User: The target is a c-type cytochrome from an unclassified Neptuniibacter, and the binder is an antibody Fv. I'd like to go through substitutions one at a time, each judged against the running best.
Target sequence, possibly one domain of the protein: MKLKMKLPLLVLPLLLGEAVYADSQATYQQKCMACHDNGVAGAPKMTDRGAWTARLAERGIEGLYTSALKGRKAMPPKGACFDCSDEQIKRVVDFMVKGN
Starting Fv, heavy then light variable domain: VH: DVQLQESGPSLVKPSQTLSLTCSVTGDSLTDGVWSWIRKFPGNRLEYMGYVLLPGIRYYNPSLKSRISITRDTSKNQYYLDLNSVTTEDTATYYCANEDLDYWGQGTLVTVSA VL: DIVLTQSPATLSVTPGNSVSLSCRASQSVEKDLHWYQQKSHESPRLLIKFISELESGIPSRFSGSGSGTDFTLSINSVETEDFGMYFCQQDNYSPATFGGGTKLEIK

Computed backbone of the complex, before any changes:
């Protein structure tokens, strides 16, 4: 059947992208939201896009990854997600920076 | 006017648990970061950790699994437990707020047989 | 852990003279470098936050400067009440760490 020969390849990238986004959203909700929704202990709020833009301009995306992985001020390493991989944490940071 | 006051034993035997209380007046523990710091003989300061929210704590890896910091918002107190102490845990212990601009008076804890 | 190296370990000064205390970080701590004074039998007292921001109630003879890895606390015209220990502290990386201290003493 010629109609289905290339469809699985095109669908695969879309499914991976949606799974990664949903995984990051779920991780944010489970591990990060307690501080980042309401700005607890000086955490930049998800809704405060100016705070994220300013941090990105000052420290770059690599600086934000480092802060999340190693901890900074009142933010514990990996946001206290001890079972999160470095890659999961980086994806959540990307989600939060983009999260507009 | 925020005030912090440490309380607890001044002498603890090796292998026991060191337990201290920090009483806070003039501010609520809710949504704040509350720290423990210690100063060894010889003037070395060590940041021990903090408690922030239920389930959100930070402990200095140098203390490994020996440390626990908890809080009781109804009493406006937070606590330090340090397990399996040795003479090297002899220090003056301070509680402090998030910005480390308000400190308790400090309490000397001696670990000795 | 970020190591903060303070020098000199002891600084002897005659009141009225000016001094500078050095703090060097093992890697950049950005602006998250703070200074404390501790006199005998007292708790640490915050002097300067974020490199150069003077805490309320601290005399203007104290000032801070530096960036990244190299920081300086300056005391213009030292007074007798200034003698004691001085510590730098960073909280850019967990755990927060303190320098080994500089003892400022009369001489």
């Amino acid at each position: 059947m010629k109609l289905k020969m290339k469809l699985p390849l095109l669908v695969l990238p879309l499914l991976l992208g949606e799974a990664v986004y949903a995984d990051s959203q779920a991780t944010y909700q489970q591990k990060c939201m307690a501080c980042h929704d309401n700005g607890v202990a000086g955490a930049p709020k998800m809704t405060d896009r100016g705070a994220w833009t300013a941090r990105l301009a000052e420290r770059g995306i690599e600086g934000l990854y480092t802060s999340a992985l190693k901890g900074r001020k009142a933010m514990p390493p990996k946001g206290a997600c001890f079972d999160c991989s470095d890659e999961q944490i980086k994806r959540v940071v990307d989600f939060m920076v983009k999260g507009n | 006017d925020v005030q912090l006051q440490e309380s607890g034993p001044s002498l603890v035997k090796p292998s026991q648990t060191l337990s201290l209380t920090c009483s806070v007046t003039g501010d609520s523990l809710t949504d704040g970061v509350w720290s423990w710091i210690r100063k060894f003989p010889g003037n070395r300061l060590e940041y021990m950790g903090y408690v922030l929210l239920p389930g959100i704590r930070y402990y200095n890896p140098s203390l490994k699994s020996r440390i626990s910091i908890t809080r009781d918002t109804s009493k406006n107190q937070y606590y330090l437990d340090l397990n399996s102490v040795t003479t090297e845990d002899t220090a003056t212990y301070y509680c402090a707020n998030e910005d480390l601009d308000y400190w308790g008076q400090g309490t000397l804890v001696t670990v000795s047989a | 852990d970020i190591v903060l190296t303070q020098s000199p370990a002891t600084l002897s000064v005659t009141p009225g003279n000016s001094v500078s205390l050095s703090c060097r970080a093992s890697q950049s701590v950005e602006k998250d470098l703070h200074w404390y004074q501790q006199k005998s039998h007292e708790s640490p007292r915050l002097l300067i936050k974020f490199i150069s921001e003077l805490e309320s109630g601290i005399p203007s003879r104290f000032s801070g400067s530096g960036s990244g890895t190299d920081f300086t606390l300056s005391i213009n015209s030292v007074e007798t009440e200034d003698f004691g220990m001085y510590f730098c502290q960073q909280d850019n990386y967990s755990p927060a760490t303190f320098g080994g201290g500089t003892k400022l003493e009369i001489k």
Where does the antibody sit?

Expert: C-type cytochromes are electron carriers with covalently bound heme. The modelled site combines helix residues (Ala34, Cys35, Glu58, Arg59, Gly63, Thr66, Lys70) with loop residues (Val40, Ala41 and the run from Gly71 to Pro77). It has a greasy side of alanines, valine and prolines, and a side rich in positive charge. Every structure and every binding outcome here is computed; none is measured. I number residues sequentially along each chain, with H: for heavy and L: for light.

In the starting model, H:Tyr50, H:Leu52, H:Leu53 and H:Tyr58 cover the greasy side. L:Glu30, L:Asp32 and L:Asp91 form salt bridges with the target's Arg59, Arg72 and Lys73, while L:Asn92 and L:Ser94 hydrogen-bond to Arg72 and Gly71.

User: Does leucine in place of H:Tyr58 strengthen how the binder holds onto the target?

Expert: H:Tyr58, in CDR-H2, lies against the target's Pro77. No, binding is predicted to get weaker. The model can't place the leucine with confidence. A plausible reason is that leucine is greasy but lacks the flat aromatic ring that suits a proline.

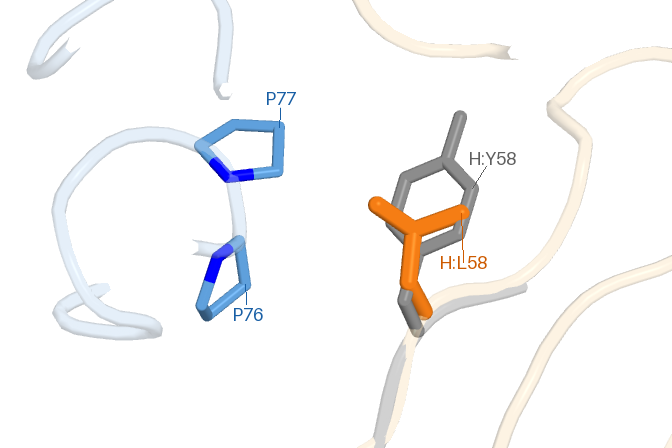
Leucine in place of H:Tyr58, near the target's Pro76 and Pro77 (old side chain gray, new one orange, target blue). In every panel, a dashed line is a polar contact in that particular model; only those that persist from model to model count as bonds in the text.

User: Would phenylalanine in place of H:Tyr58, together with asparagine in place of L:Tyr93, make this a weaker binder?

Expert: H:Tyr58 still covers Pro77 in the running best, and L:Tyr93, in CDR-L3, only grazes Thr66 and Gly71. Not weaker, just equivalent, by prediction. H:Phe58 stays on Pro77, which suggests the ring matters more than the hydroxyl. L:Asn93 merely brushes Lys70 and Gly71. H:Ile56 gains contact with Pro76, while L:Asn92 loses its hydrogen bond to Arg72. The running best is unchanged.

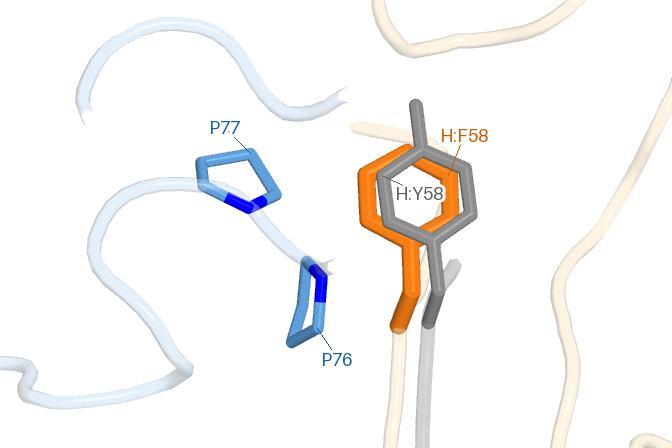
Phenylalanine in place of H:Tyr58, with the target's Pro76 and Pro77.

User: Sort threonine in place of L:Ser94 into one of three bins: stronger binder, weaker binder, or no change.

Expert: L:Ser94, in CDR-L3, rests on the target's Gly71 and hydrogen-bonds to it, backbone to backbone. Weaker binder, the model predicts. The threonine has no reliable placement, so the contacts don't settle why; its extra bulk may be unwelcome in a tight spot.

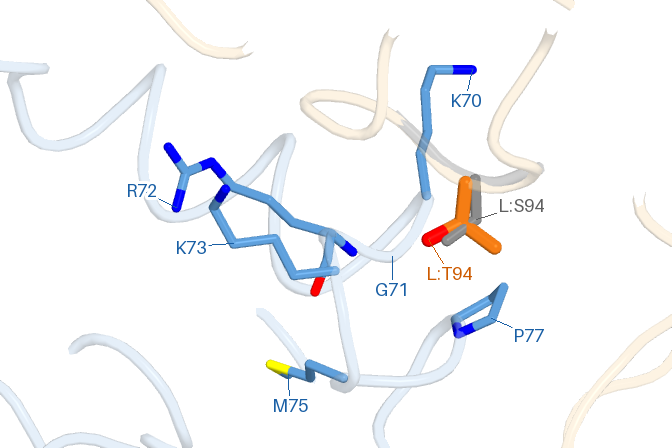
Threonine in place of L:Ser94, with target residues Lys70 to Lys73, Met75 and Pro77.

User: Does valine in place of H:Leu53, paired with tryptophan in place of L:Asp32, strengthen binding?

Expert: H:Leu53, in CDR-H2, packs against Ala34 and Val40. L:Asp32, in CDR-L1, forms salt bridges with Arg72 and Lys73. No, the pair is expected to bind more weakly. Neither new side chain is placed confidently. Tryptophan carries no charge to offer the arginine and lysine, a likely cost, but the two substitutions can't be separated.

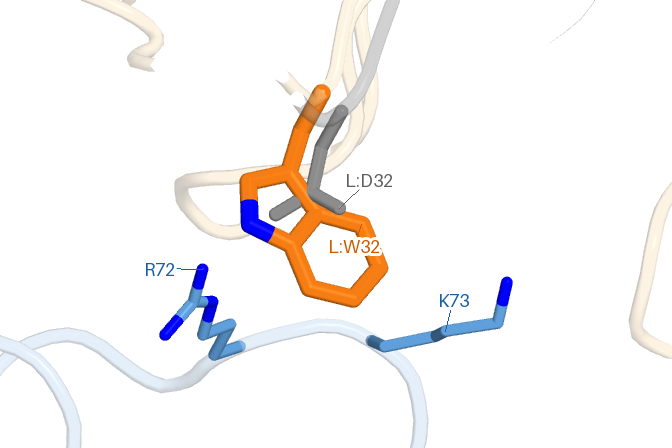
Tryptophan in place of L:Asp32, with the target's Arg72 and Lys73.

User: Could you tell me whether arginine in place of H:Tyr58 makes a weaker binder?

Expert: This is again the tyrosine on Pro77. Yes, a weaker binder, according to the prediction. The arginine's position is uncertain. It brings a charge and no aromatic ring to a proline surface, which probably counts against it.

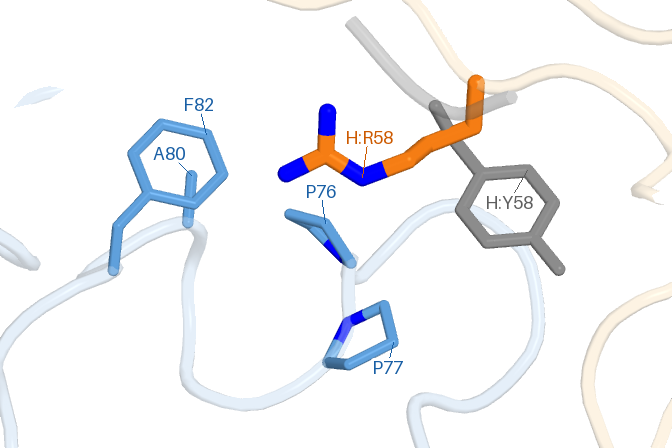
Arginine in place of H:Tyr58, with the target's Pro76, Pro77, Ala80 and Phe82.

User: Stronger, weaker or no change: serine in place of L:Asp32 with isoleucine in place of L:Asp91?

Expert: L:Asp32 bridges to Arg72 and Lys73. L:Asp91, in CDR-L3, has a salt bridge and a backbone-to-backbone hydrogen bond with Lys73. Weaker binder, and by a large predicted margin. Neither replacement is placed reliably. Both negative charges facing a positive patch are gone, which likely explains much of the loss, though not how it divides between them.

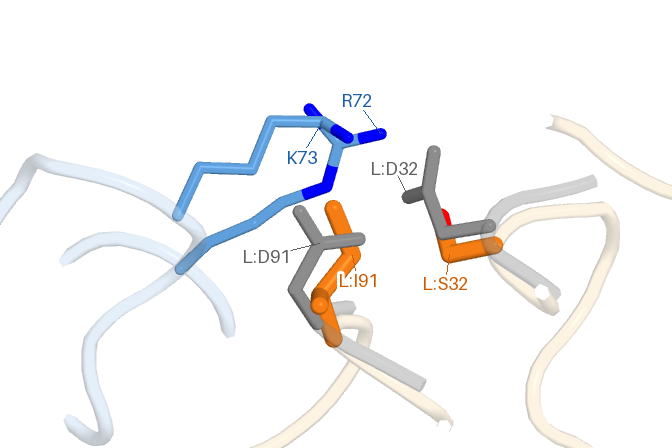
Serine in place of L:Asp32 and isoleucine in place of L:Asp91, laid onto the earlier design's pose, with the target's Arg72 and Lys73.

User: Does alanine in place of H:Val33, with asparagine in place of H:Glu98, strengthen the hold on the target?

Expert: H:Val33 (CDR-H1) and H:Glu98 (CDR-H3) both make only marginal contact with Ala41 and Ala74. Yes, it strengthens predicted binding, and by a lot. H:Asn98 now packs on Ala74, H:Ala33 still just grazes the two alanines, and H:Leu52 shifts from Ala41 to Cys35. A smaller, uncharged pair may fit better beside alanines, but the credit can't be divided. Both substitutions carry forward into a new running best.

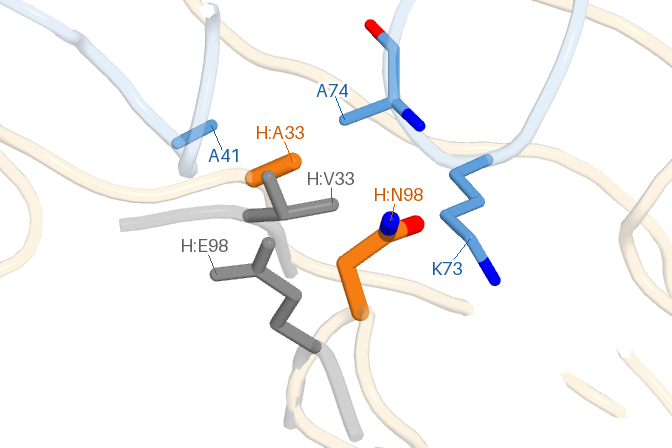
Alanine in place of H:Val33 and asparagine in place of H:Glu98, with the target's Ala41, Lys73 and Ala74.

User: Is the binder weaker with glycine in place of L:Tyr93 and tryptophan in place of L:Ser94?

Expert: In this running best, L:Tyr93 packs on Thr66 and Lys70, and L:Ser94 keeps its contact and backbone hydrogen bond with Gly71. Yes, a far weaker binder, by prediction. L:Gly93 has no side chain to cover Thr66 and Lys70. L:Trp94 reaches Gly71 and Pro77, with its backbone now bonded to Lys70, and L:Asn92 lets go of Arg72. The lost tyrosine packing is one likely cost; the pair hides its share.

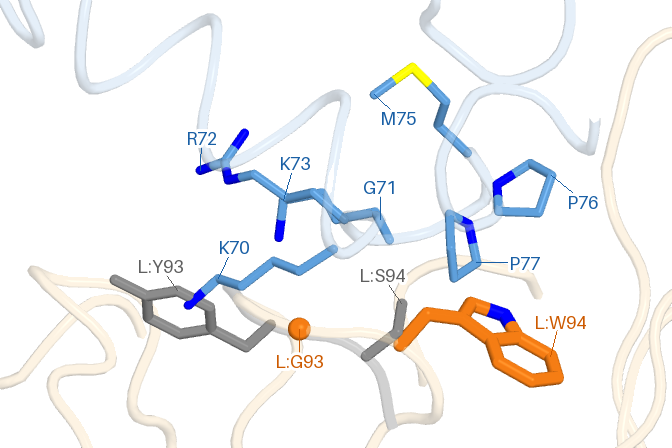
Glycine in place of L:Tyr93 and tryptophan in place of L:Ser94, with target residues Lys70 to Lys73 and Met75 to Pro77.

User: Which bin for leucine in place of H:Asp31 and isoleucine in place of H:Tyr50?

Expert: H:Asp31, in CDR-H1, holds Ala41 through a backbone-to-backbone hydrogen bond. H:Tyr50, in CDR-H2, packs on Ala74 and hydrogen-bonds to its backbone. No change, the model predicts. H:Leu31 keeps the backbone bond, as it needs no particular side chain. H:Ile50 still packs on Ala74 but loses the hydrogen bond. The running best stands.

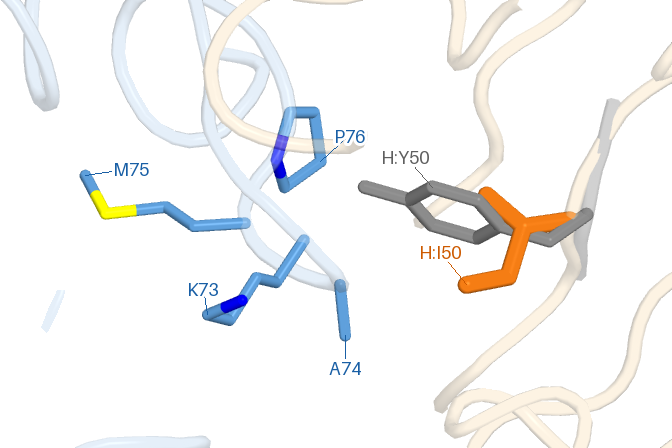
Isoleucine in place of H:Tyr50, with target residues Lys73 to Pro76.

User: Does isoleucine in place of H:Leu52, plus phenylalanine in place of L:Tyr93, strengthen binding?

Expert: H:Leu52, in CDR-H2, packs on Cys35 and Val40; L:Tyr93 packs on Thr66 and Lys70. Yes, binding is predicted to be stronger. H:Ile52 moves to Ala41 and Ala74, while L:Phe93 keeps the same two partners, so the tyrosine's hydroxyl seems dispensable. L:Asn92 loses its bond to Arg72, yet the pair still comes out ahead. Which member helps is unresolved; both are carried forward.

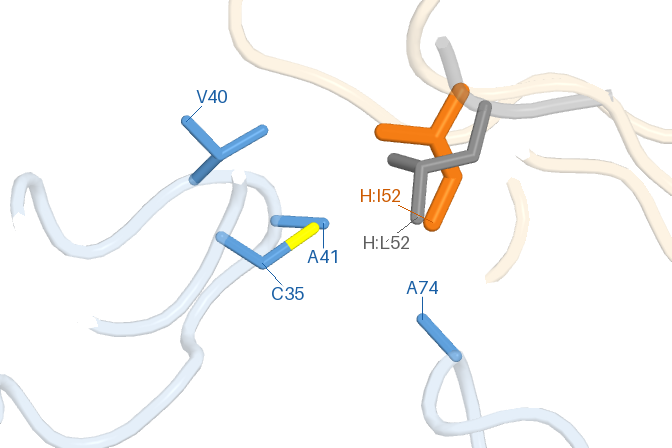
Isoleucine in place of H:Leu52, with the target's Cys35, Val40, Ala41 and Ala74.

User: I wonder whether isoleucine in place of H:Leu29 and aspartate in place of H:Gly55 weaken the binder.

Expert: Neither H:Leu29 (CDR-H1) nor H:Gly55 (CDR-H2) has a steady target contact. Not weaker, just equivalent, in the prediction. The new residues don't touch the target steadily either, which fits the flat result. H:Asn98 gains a hydrogen bond to the backbone of Lys73, without an overall benefit. Neither substitution is kept.

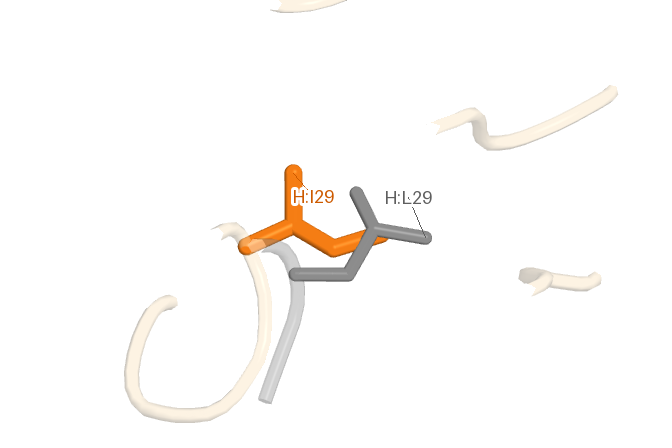
Isoleucine in place of H:Leu29, with no target residue close enough to be drawn.

User: Sort tyrosine in place of L:Glu30: stronger, weaker or no change?

Expert: L:Glu30, in CDR-L1, forms a salt bridge with Arg59, but in the starting model it also sits near Glu58, a like charge. Stronger binder, by prediction. L:Tyr30 packs on both Glu58 and Arg59, probably easing the repulsion while keeping contact with the arginine. L:Asp32 now bridges to Arg59 too, L:Phe50 packs on Lys73, and H:Leu53 on Val40. As a lone substitution it earns the credit, and it joins the running best.

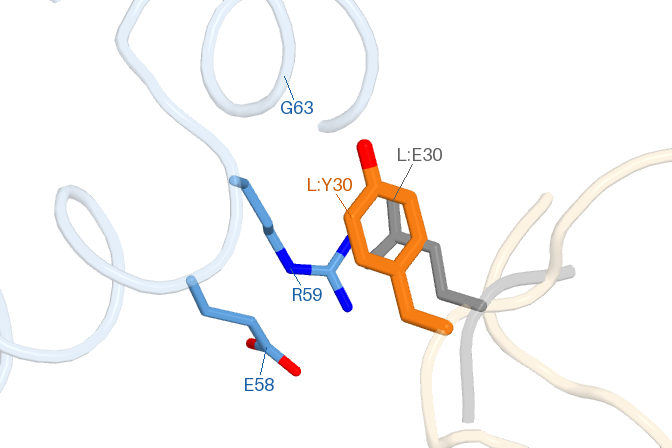
Tyrosine in place of L:Glu30, with the target's Glu58, Arg59 and Gly63.

User: Does valine in place of H:Tyr50, with aspartate in place of L:Asn92, strengthen the hold?

Expert: H:Tyr50 packs on Ala74 and Pro76 and hydrogen-bonds to the backbone of Ala74. L:Asn92, in CDR-L3, hydrogen-bonds to Arg59. No, binding is predicted to weaken. L:Asp92 does form salt bridges with Arg59 and Arg72, but H:Val50 has no steady contact, and L:Phe50 leaves Lys73. The small valine's lost contacts may outweigh the added charge pairing, though the pair leaves that open.

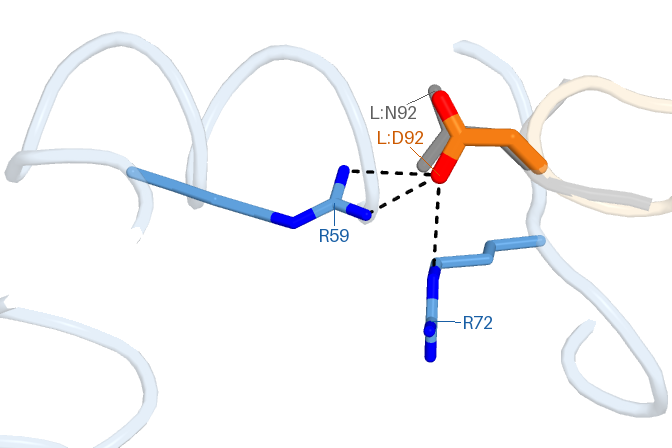
Aspartate in place of L:Asn92, with the target's Arg59 and Arg72.

User: Would arginine in place of L:Asp32 make this a weaker binder?

Expert: L:Asp32 now bridges to Arg59, Arg72 and Lys73. Yes, much weaker, the model predicts. The arginine isn't confidently placed, but swapping a negative charge for a positive one beside three positive residues most likely turns attraction into repulsion.

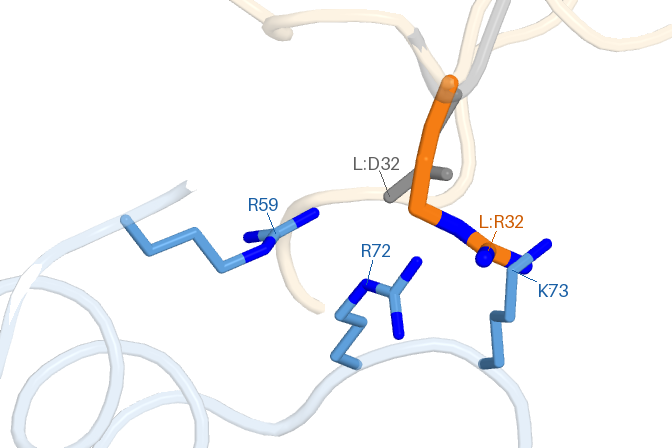
Arginine in place of L:Asp32, laid onto the earlier design's pose, with the target's Arg59, Arg72 and Lys73.

User: And tryptophan in place of H:Asp31: stronger, weaker or no change?

Expert: H:Asp31 still holds Ala41 through its backbone. No change, by prediction. H:Trp31 keeps that bond and adds packing on Val40, but this brings no computed gain. The contacts don't say why, and the candidate isn't adopted.

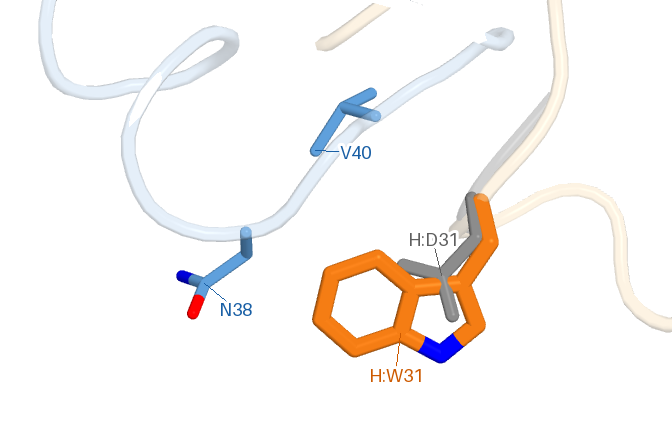
Tryptophan in place of H:Asp31, with the target's Asn38 and Val40.

User: Does phenylalanine in place of H:Asp31, along with methionine in place of H:Arg57, strengthen binding?

Expert: H:Asp31 offers its backbone bond to Ala41, and H:Arg57, in CDR-H2, only skims Pro76. No, predicted binding stays roughly where it was. H:Phe31 keeps the backbone bond, H:Met57 touches Pro76 just as lightly, and H:Ile52 picks up Ala74. With the main contacts intact, a level result is unsurprising. The running best remains.

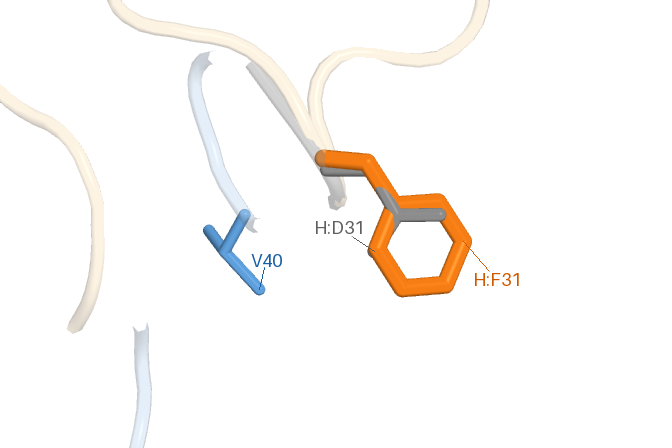
Phenylalanine in place of H:Asp31, with the target's Val40.

User: Do asparagine in place of L:Tyr30 and tryptophan in place of L:Phe93 give a weaker binder?

Expert: L:Tyr30 packs on Glu58 and Arg59, L:Phe93 on Thr66 and Lys70. Yes, a weaker binder, by prediction. L:Trp93 keeps both partners, whereas L:Asn30 only brushes Arg59. The lost aromatic packing at L:30 is the likelier cause, but the larger ring at L:93 can't be cleared.

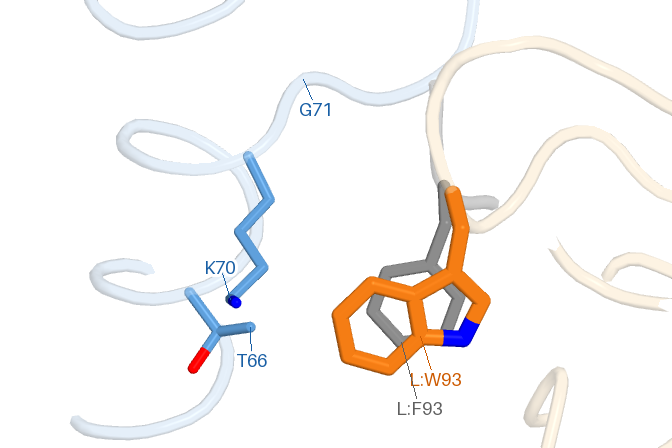
Tryptophan in place of L:Phe93, with the target's Thr66, Lys70 and Gly71.

User: Which bin for tyrosine in place of L:Asp91?

Expert: L:Asp91 packs on Lys73, forms a salt bridge with it, and hydrogen-bonds to it backbone to backbone. Weaker binder, by a wide predicted margin. L:Tyr91 still packs on Lys73, but the salt bridge and backbone bond vanish. H:Tyr50 turns from Pro76 to Lys73, and L:Asn92 bonds to Arg72, without making up the deficit. Losing the negative charge beside a lysine is the probable reason.

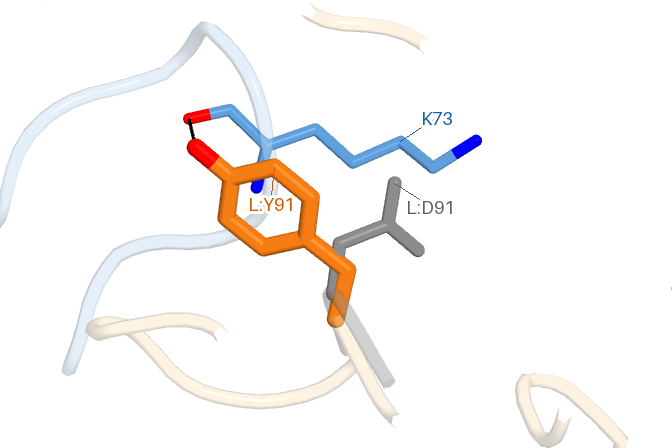
Tyrosine in place of L:Asp91, with the target's Lys73.

User: So which design stands as the overall best?

Expert: It is the one carrying alanine at H:33, isoleucine at H:52, asparagine at H:98, tyrosine at L:30 and phenylalanine at L:93. It is predicted to bind far better than the start, with moderate confidence in its modelled interface.
Best design, heavy then light: VH: DVQLQESGPSLVKPSQTLSLTCSVTGDSLTDGAWSWIRKFPGNRLEYMGYVILPGIRYYNPSLKSRISITRDTSKNQYYLDLNSVTTEDTATYYCANNDLDYWGQGTLVTVSA VL: DIVLTQSPATLSVTPGNSVSLSCRASQSVYKDLHWYQQKSHESPRLLIKFISELESGIPSRFSGSGSGTDFTLSINSVETEDFGMYFCQQDNFSPATFGGGTKLEIK

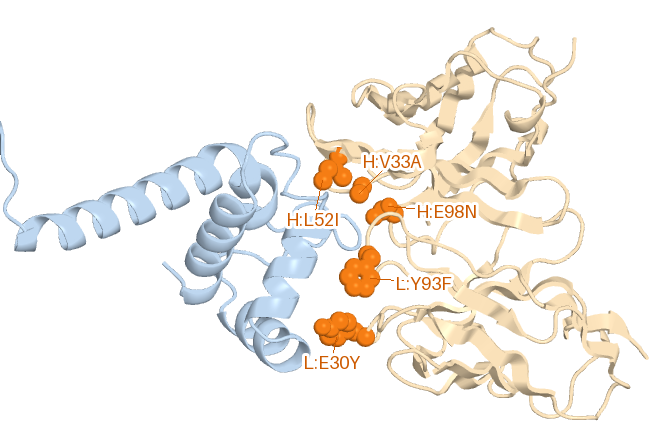
The whole final complex, target pale blue and binder pale orange, with side chains that differ from the start as orange spheres.

User: What does this target want from a binder?

Expert: The predictions favor negative charge facing Arg59, Arg72 and Lys73. Keep aspartate at L:91, where tyrosine alone costs a great deal, and at L:32, where arginine alone does the same. Avoid positive charge there.

Next to that patch, they favor an aromatic at L:30, where tyrosine alone beats glutamate. At L:93, phenylalanine or tyrosine can cover Thr66 and Lys70; glycine and tryptophan appear only in losing pairs, so their own effects are uncertain. L:94 favors small serine: threonine alone is worse, and tryptophan fares badly in a pair.

On the greasy side, H:58 wants an aromatic ring on Pro77, not leucine or arginine. H:50 should reach Ala74: tyrosine does and isoleucine appears adequate, while valine is doubtful. The gains with alanine at H:33, asparagine at H:98 and isoleucine at H:52 came in pairs, so each one's share is unknown. H:31 tolerates varied side chains, since its backbone makes the key bond. Changes at H:29, H:55 and H:57, which have little or no target contact, offer no predicted gain.